# Tuning a minibinder against a DeoR-type HTH protein

The target is an HTH deoR-type domain-containing protein from Eubacteriales.

Target sequence: MPAGRMMTEGEKRRMNILEILENRSSPVSGTELAGRLGVSRQVIVQDIALLRADNKEIMSTYRGYMFHNPDMGAGTCVRVFRVNHATEDTLDELQTIVDYGGKVLDVSVEHELYGHITVDLIINNRLDAAEFVANMKTSRDQPLKALTGGSHYHTVAAGEERYLQMIEDELEKKGYIQH

Starting binder sequence: MSVREEYRRFREDLSPREREYLRRAAREALRALRSGDPSAIEDPELARIFVEAYLNNGSEMGFKSLEEAAEFIAQ

Predicted structure:
């Protein structure tokens, strides 16, 4: 801590982000943060990157930002599924997972240039899945196409290993699992 | 663009260390894109951080492509 140095506006803004996230139990959207702090969403994205570099455990999800909650992973089983399906099957895939007691923590793809790209998610129920798919339909970015169609991965959490096996079996029956 | 003007003001407010961190992330992503060779990336985590941030914000960032965004941020 440098003595006698005034905080910059950016440093104050990043502290405000931390305070907002600390006082919320659910994700805070980039749009809400941008509106409350009087900046664009791009500035918020860069602020979050700087906070993460400073070892703040902030999760980025399509719904927004939140602190990592250690209880989210406590007492759960986790499995990574490799899937391959058409983009049109994404909603059914995600809803199948949650219907069998799974929670989708992320989506990732093996990108030719960037390697294993991961986007954090919070898909706990059918509504979450529908909202994610709706948001992806408005995207035209080429890197995003890989997240909803073709070969990709999901990290899935469930309360018991047998739920993860039931999920795998169902995804296999539907032809979504890639071996 | 107003997004570009806003970013310039944001950047002026950063410490030299913070500016370099964000530039490095964009440069790593750009290096991979331009080389077409993932082995050219010196810090894969930084490249991934930039790409993932861009993907989470999509076209709302006001850039037409990942390359355009990386070129702007890397300056």
């Amino acid at each position: 801590m440098p003595a006698g140095r005034m905080m910059t506006e950016g440093e104050k803004r990043r502290m405000n982000i931390l305070e907002i996230l600390e006082n919320r139990s659910s994700p805070v959207s980039g749009t809400e943060l941008a509106g409350r702090l009087g900046v664009s969403r791009q500035v918020i994205v860069q602020d979050i990157a700087l906070l993460r570099a400073d070892n703040k455990e902030i999760m980025s999800t399509y719904r927004g930002y939140m602190f990592h909650n250690p209880d989210m992973g406590a007492g759960t089983c986790v499995r990574v599924f490799r899937v391959n399906h058409a983009t049109e099957d994404t909603l059914d895939e995600l809803q199948t997972i949650v219907d069998y007691g799974g929670k989708v923590l992320d989506v990732s793809v093996e990108h030719e240039l960037y390697g294993h790209i991961t986007v954090d998610l919070i898909i706990n129920n059918r509504l979450d899945a529908a909202e994610f798919v709706a948001n992806m339909k408005t995207s035209r970015d080429q890197p995003l196409k890989a997240l909803t169609g073709g070969s990709h991965y999901h990290t899935v959490a469930a309360g018991e290993e047998r739920y993860l096996q039931m999920i795998e079996d169902e995804l296999e029956k539907k032809g979504y699992i890639q071996h | 663009m107003s997004v570009r003007e806003e970013y310039r003001r944001f950047r002026e407010d950063l410490s030299p260390r913070e500016r370099e961190y964000l530039r490095r992330a964009a440069r790593e992503a750009l290096r991979a894109l331009r080389s077409g060779d993932p082995s050219a990336i010196e810090d894969p985590e930084l490249a991934r951080i930039f790409v993932e941030a861009y993907l989470n914000n999509g076209s709302e960032m006001g850039f037409k492509s990942l390359e355009e965004a990386a070129e702007f941020i890397a300056q």

All structures and binding effects described here are computed predictions, and none has been measured.

## Round 1: F50L

With the starting design as the template, meaning the best design so far, F50L lowers predicted affinity. Binder Phe50, in helix 3, has no lasting contact with the target, yet the leucine variant cannot be placed on the target reliably. The ring may support the binder's own fold, which a smaller side chain would do less well. Phe50 stays.

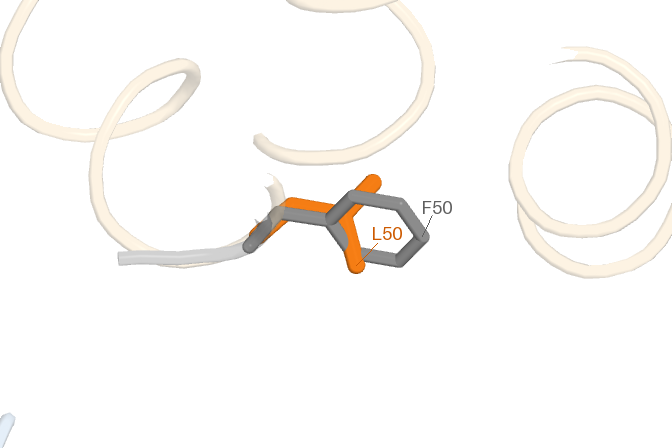
F50L, with the old side chain gray and the new one orange; target residues, blue in close-ups, are too distant to appear here. Here and below, any dashes link polar atoms that lie close in one sampled model; the text goes by what most predictions agree on, which may be fewer bonds.

## Round 2: N56Q

In the predictions, N56Q appears to boost binding. Binder Asn56, in helix 3, rests against target Val119. Glutamine instead meets target Ser60 and Thr61 and hydrogen-bonds to the Thr61 backbone, probably because the extra methylene gives its amide more reach. Meanwhile, binder Tyr54 trades target Asp141 for Pro143, and binder Leu55 leaves target Leu144. This variant becomes the template.

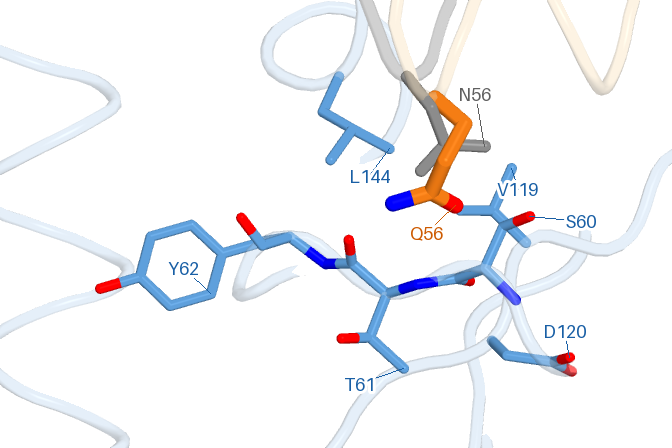
N56Q among target Ser60, Thr61, Val119 and Asp120.

## Round 3: E6L

For the binder carrying E6L, modelled association is favored over the template. Binder Glu6, in helix 1, hydrogen-bonds to target Ser40 and touches Val43, whereas leucine finds no regular partner. The binder repositions: its Phe10 leaves target Arg13, Val43 and Gln46, and its Gln56 gains a hydrogen bond to the backbone of target Asp120. Releasing helix 1 may let helix 3 settle better. E6L is carried forward.

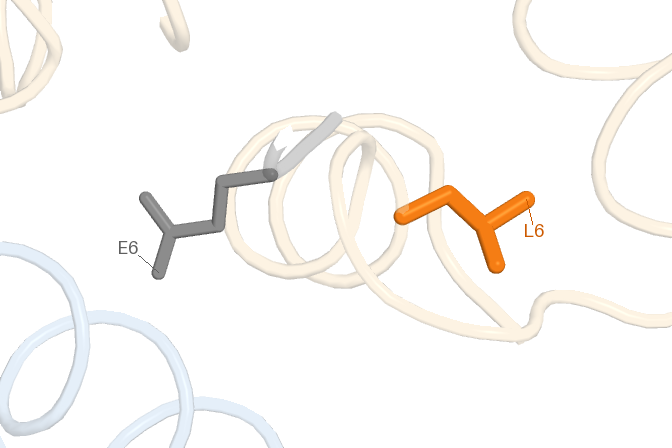
E6L, with the old binder overlaid on the new pose and no target residue near enough to draw.

## Round 4: Y54E

In the Y54E variant, the predicted interaction is greatly weakened. Binder Tyr54, in helix 3, lies against target Pro143, while glutamate only grazes target Gln46. The binder moves, and its Ser59 also loses Pro143. Aromatic rings pair well with proline, so a flexible, charged side chain is probably a poor substitute. The template keeps Tyr54.

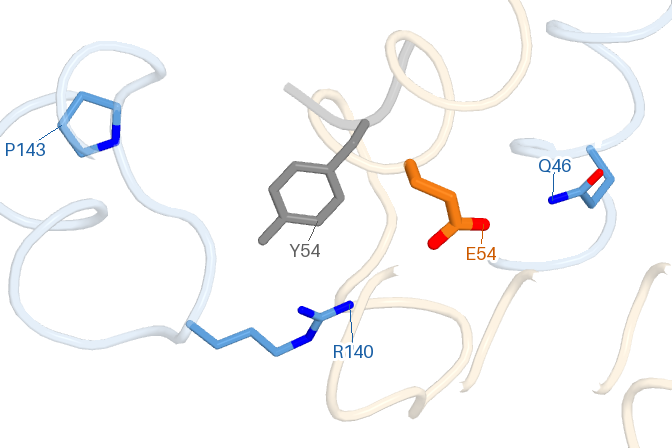
Y54E beside target Gln46, Arg140 and Pro143.

## Round 5: L22F+A32G

Relative to the template, L22F+A32G raises predicted affinity. Both positions lie in binder helix 2. Leu22 has no consistent contact at this stage, but the larger phenylalanine reaches target Leu50, a natural hydrophobic partner. Ala32 sits against target Tyr114, while glycine only brushes that residue and Leu113.

As the binder shifts, its Asp13 forms a salt bridge with target Arg13, its Ser15 meets target Glu11, and its Glu18 comes near that same negative charge. The Leu50 contact is a plausible source of the gain, but neither substitution is tested alone. Both enter the template.

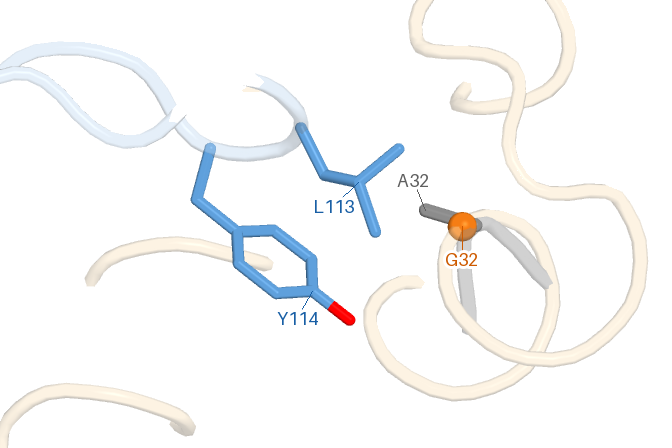
A32G near target Leu113 and Tyr114, with the old binder overlaid on the new pose.

## Round 6: V3P+N57D

By computation, V3P+N57D appears to be neutral. Neither valine nor proline at binder position 3, in helix 1, engages the target. In helix 3, Asp57 keeps the asparagine's contact with target Val45 and adds a salt bridge to target Arg52. Binder Gln56 picks up target Ser60, while binder Ser15 and Glu18 part from target Glu11. The cost of stripping water from the charges, or the proline, might offset the new bridge. The template is unchanged.

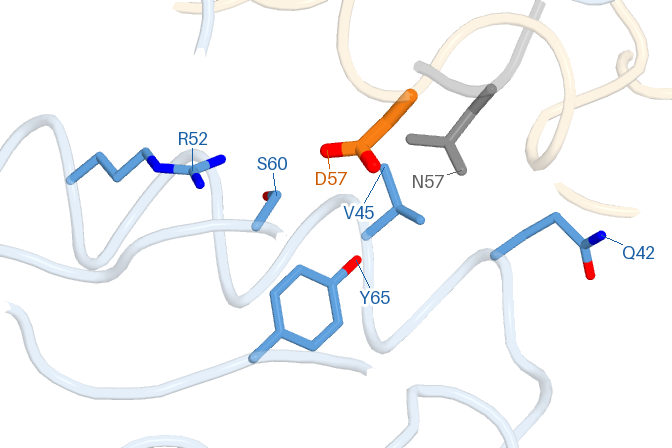
N57D with target Gln42, Val45 and Arg52.

## Round 7: V3P+S59P

With V3P+S59P, predicted association is disfavored relative to the template. Binder position 3 again has no stable target contact. Ser59, in helix 3, presses against target Pro143, which the new proline scarcely reaches. Proline lacks a backbone amide hydrogen and may distort this helix, although a cost from V3P cannot be excluded. Neither is kept.

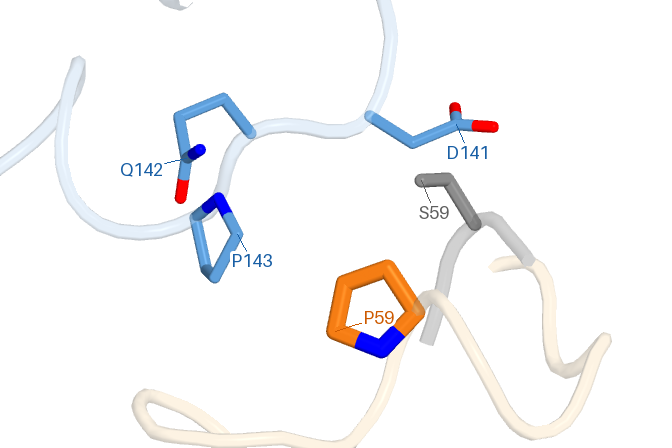
S59P next to target Asp141, Gln142 and Pro143.

## Round 8: E18D+Y54D

In the E18D+Y54D variant, the modelled interaction is weakened. Binder Glu18, in helix 2, forms a salt bridge with target Arg14 while sitting near target Glu11. The shorter aspartate escapes the like charge but also loses the bridge. At binder position 54, aspartate gives up the ring's contact with target Pro143. Elsewhere, binder Leu6 gains target Gln42 and binder Ser15 loses Glu11. The result echoes round 4, but either substitution could contribute, and both are dropped.

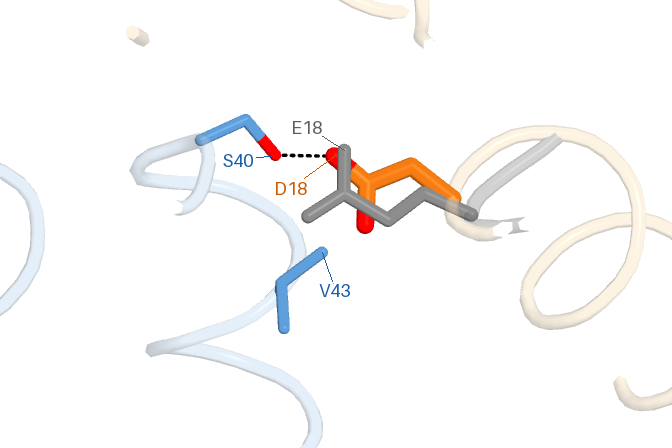
E18D with target Ser40 and Val43, the old binder overlaid on the new pose.

## Round 9: R48Y

Against the template, R48Y sharply lowers predicted affinity. Binder Arg48, in helix 3, lies along target Ile117. Tyrosine keeps that contact and adds a hydrogen bond to the backbone of target Thr118, and binder Leu55 also reaches Ile117. However, the binder shifts, breaking the salt bridge from its Asp13 to target Arg13 and drawing its Ser15 and Glu18 away from target Glu11. Accommodating the ring seems to cost more elsewhere than it earns locally. Arg48 stays.

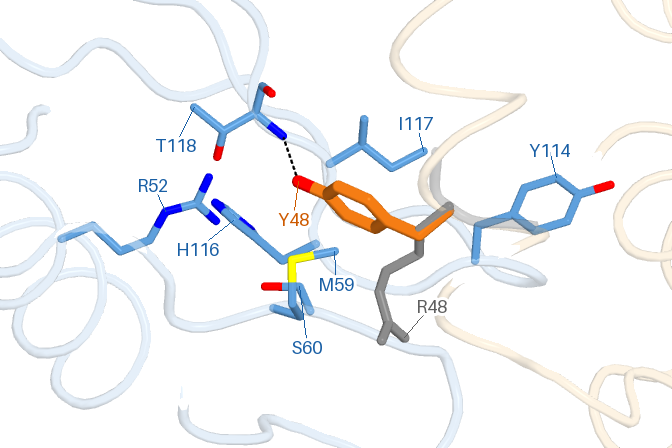
R48Y near target His116, Ile117 and Thr118, with the old binder overlaid on the new pose.

## Round 10: F22S+E52Y

In the predictions, F22S+E52Y appears to compromise binding severely. At binder position 22, the small, polar serine retains little of phenylalanine's contact with target Leu50. Binder Glu52, in helix 3, lies against target Ile117 and Thr118 and hydrogen-bonds to the Thr118 backbone. Tyrosine touches target Arg52, Thr118 and Val119 but lacks that bond.

Binder Gln56 and Ser59 gain contacts with target Arg52 and Gln142, respectively, which apparently fail to compensate. The damage cannot be divided between the two substitutions, and the template takes neither.

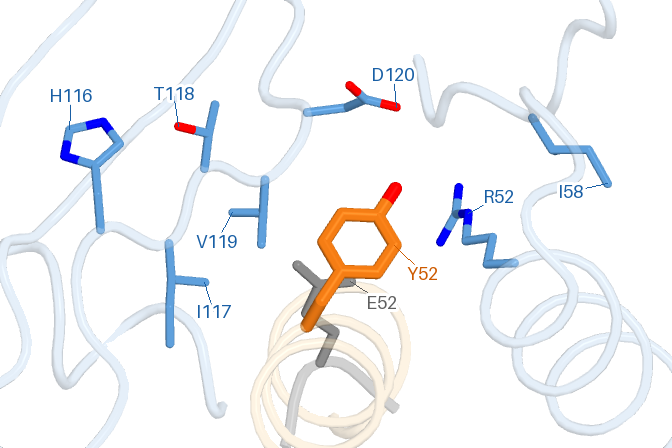
E52Y among target Arg52, Ile117, Thr118 and Val119.

## Round 11: Q56N

For the binder carrying Q56N, computed association is less favorable than for the template. By now, binder Gln56 nestles against target Val45 and Val119 and hydrogen-bonds to the Asp120 backbone. Asparagine only skims Val119 and Asp120, and binder Leu55 loses target Leu147. The reversal supports the idea from round 2 that reach matters, even though the partners have changed. Gln56 is retained.

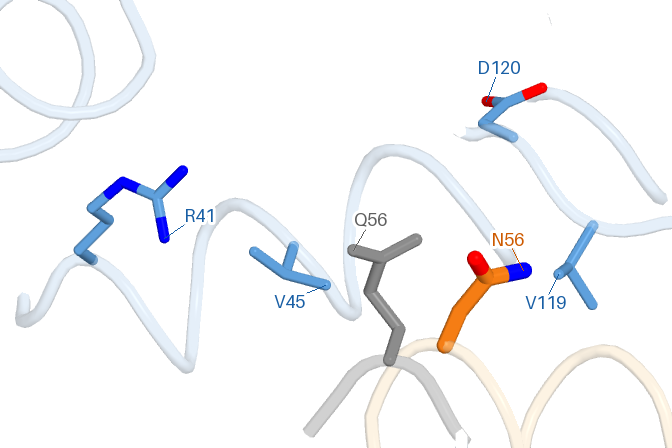
Q56N with target Val45, Val119 and Asp120.

## Round 12: Q56M

In the Q56M variant, the predicted interaction is weakened. Methionine is about as long as glutamine and still touches target Val119, but it loses Val45 and the hydrogen bond to Asp120. Length alone seems insufficient without a suitable polar tip, and the template stands.

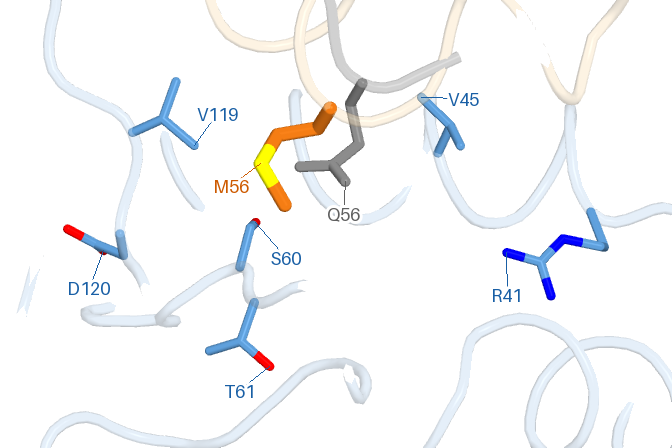
Q56M surrounded by target Val45, Ser60, Val119 and Asp120.

## Round 13: Q56H

With the template as the baseline, Q56H lowers predicted affinity by a large margin. Histidine preserves both the contact with target Val119 and the bond to the Asp120 backbone, losing only Val45. The hydrogen bond is therefore not enough either. A rigid ring may fit awkwardly, but the contacts do not explain why it fares worse than methionine. Glutamine remains.

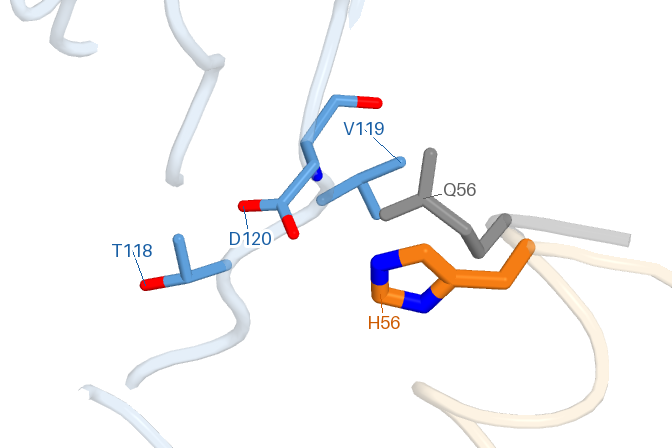
Q56H beside target Thr118, Val119 and Asp120, with the old binder overlaid on the new pose.

## Round 14: R48L

As modelled, R48L appears to compromise binding. Leucine touches target Ile117 just as arginine does, but binder Glu52 loses its own contact with that residue. Arg48 sits one helical turn from Glu52 and might help position it through charge pairing, which neither leucine nor tyrosine can offer. The substitution is discarded.

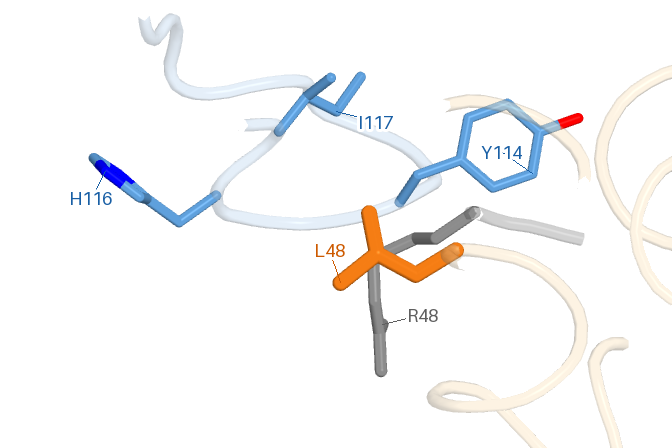
R48L near target Tyr114, His116 and Ile117.

## Round 15: I41R

With I41R, predicted association is strongly disfavored relative to the template. Binder Ile41, in a loop, rests on target Tyr114. Arginine keeps that contact and hydrogen-bonds to the backbone of target Leu113, but the binder moves. Its Ala29 no longer sits against Tyr114, and its Ser15 and Glu18 leave target Glu11, although its Tyr54 gains a hydrogen bond to target Asp141. A long, charged side chain probably disturbs the nonpolar cluster around Tyr114. Ile41 stays.

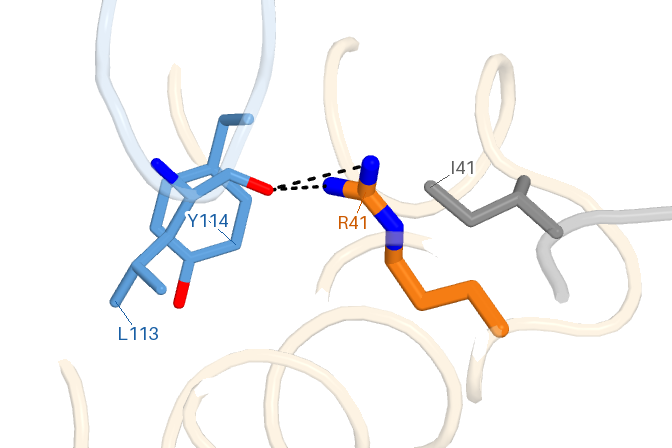
I41R with target Leu113 and Tyr114.

## The final design

The best design carries E6L+L22F+A32G+N56Q. It is predicted to bind far better than the starting design, and its interface is modelled with confidence.

Final binder sequence: MSVRELYRRFREDLSPREREYFRRAAREALRGLRSGDPSAIEDPELARIFVEAYLQNGSEMGFKSLEEAAEFIAQ

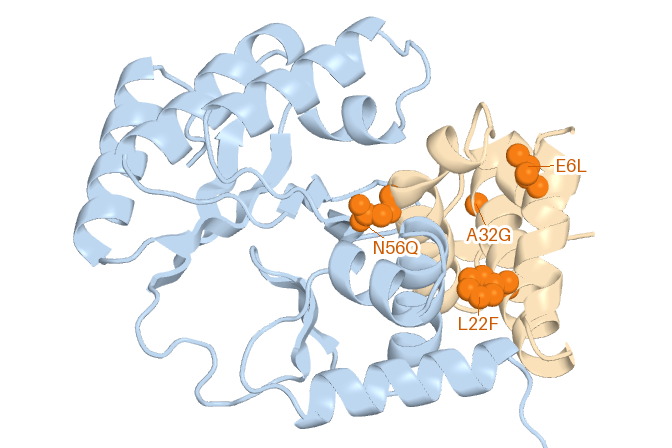
The final complex, with the target pale blue, the binder pale orange and the side chains that differ from the start as orange spheres.

## What this target wants from a binder

The predictions favor an interface built around binder helix 3. Position 56 does best with glutamine, whose length and amide let it meet target Val45, Val119 and the Asp120 backbone together. Position 54 prefers tyrosine to an acidic residue opposite target Pro143, and position 48 prefers arginine to tyrosine or leucine beside target Ile117. Binder Glu52 bonds to the target Thr118 backbone and binder Ser59 adjoins Pro143, though both are changed only in pairs.

Nonpolar contacts flank this helix. Binder Ala29, Ile41, Ala47, Val51 and Leu66 surround target Tyr114, and binder Phe22 covers target Leu50. Binder Asp13 and Glu18 supply negative partners for target Arg13 and Arg14. Two positions matter without lasting target contact: the models favor leucine over glutamate at 6, and phenylalanine over leucine at 50.

The predictions argue against putting a charge at 41 or 54 and, less directly, against shrinking 22 or placing proline at 59. They also discourage judging a substitution by one new polar contact: the added hydrogen bonds at 48 and 41 each come with a displaced binder and much weaker predicted binding.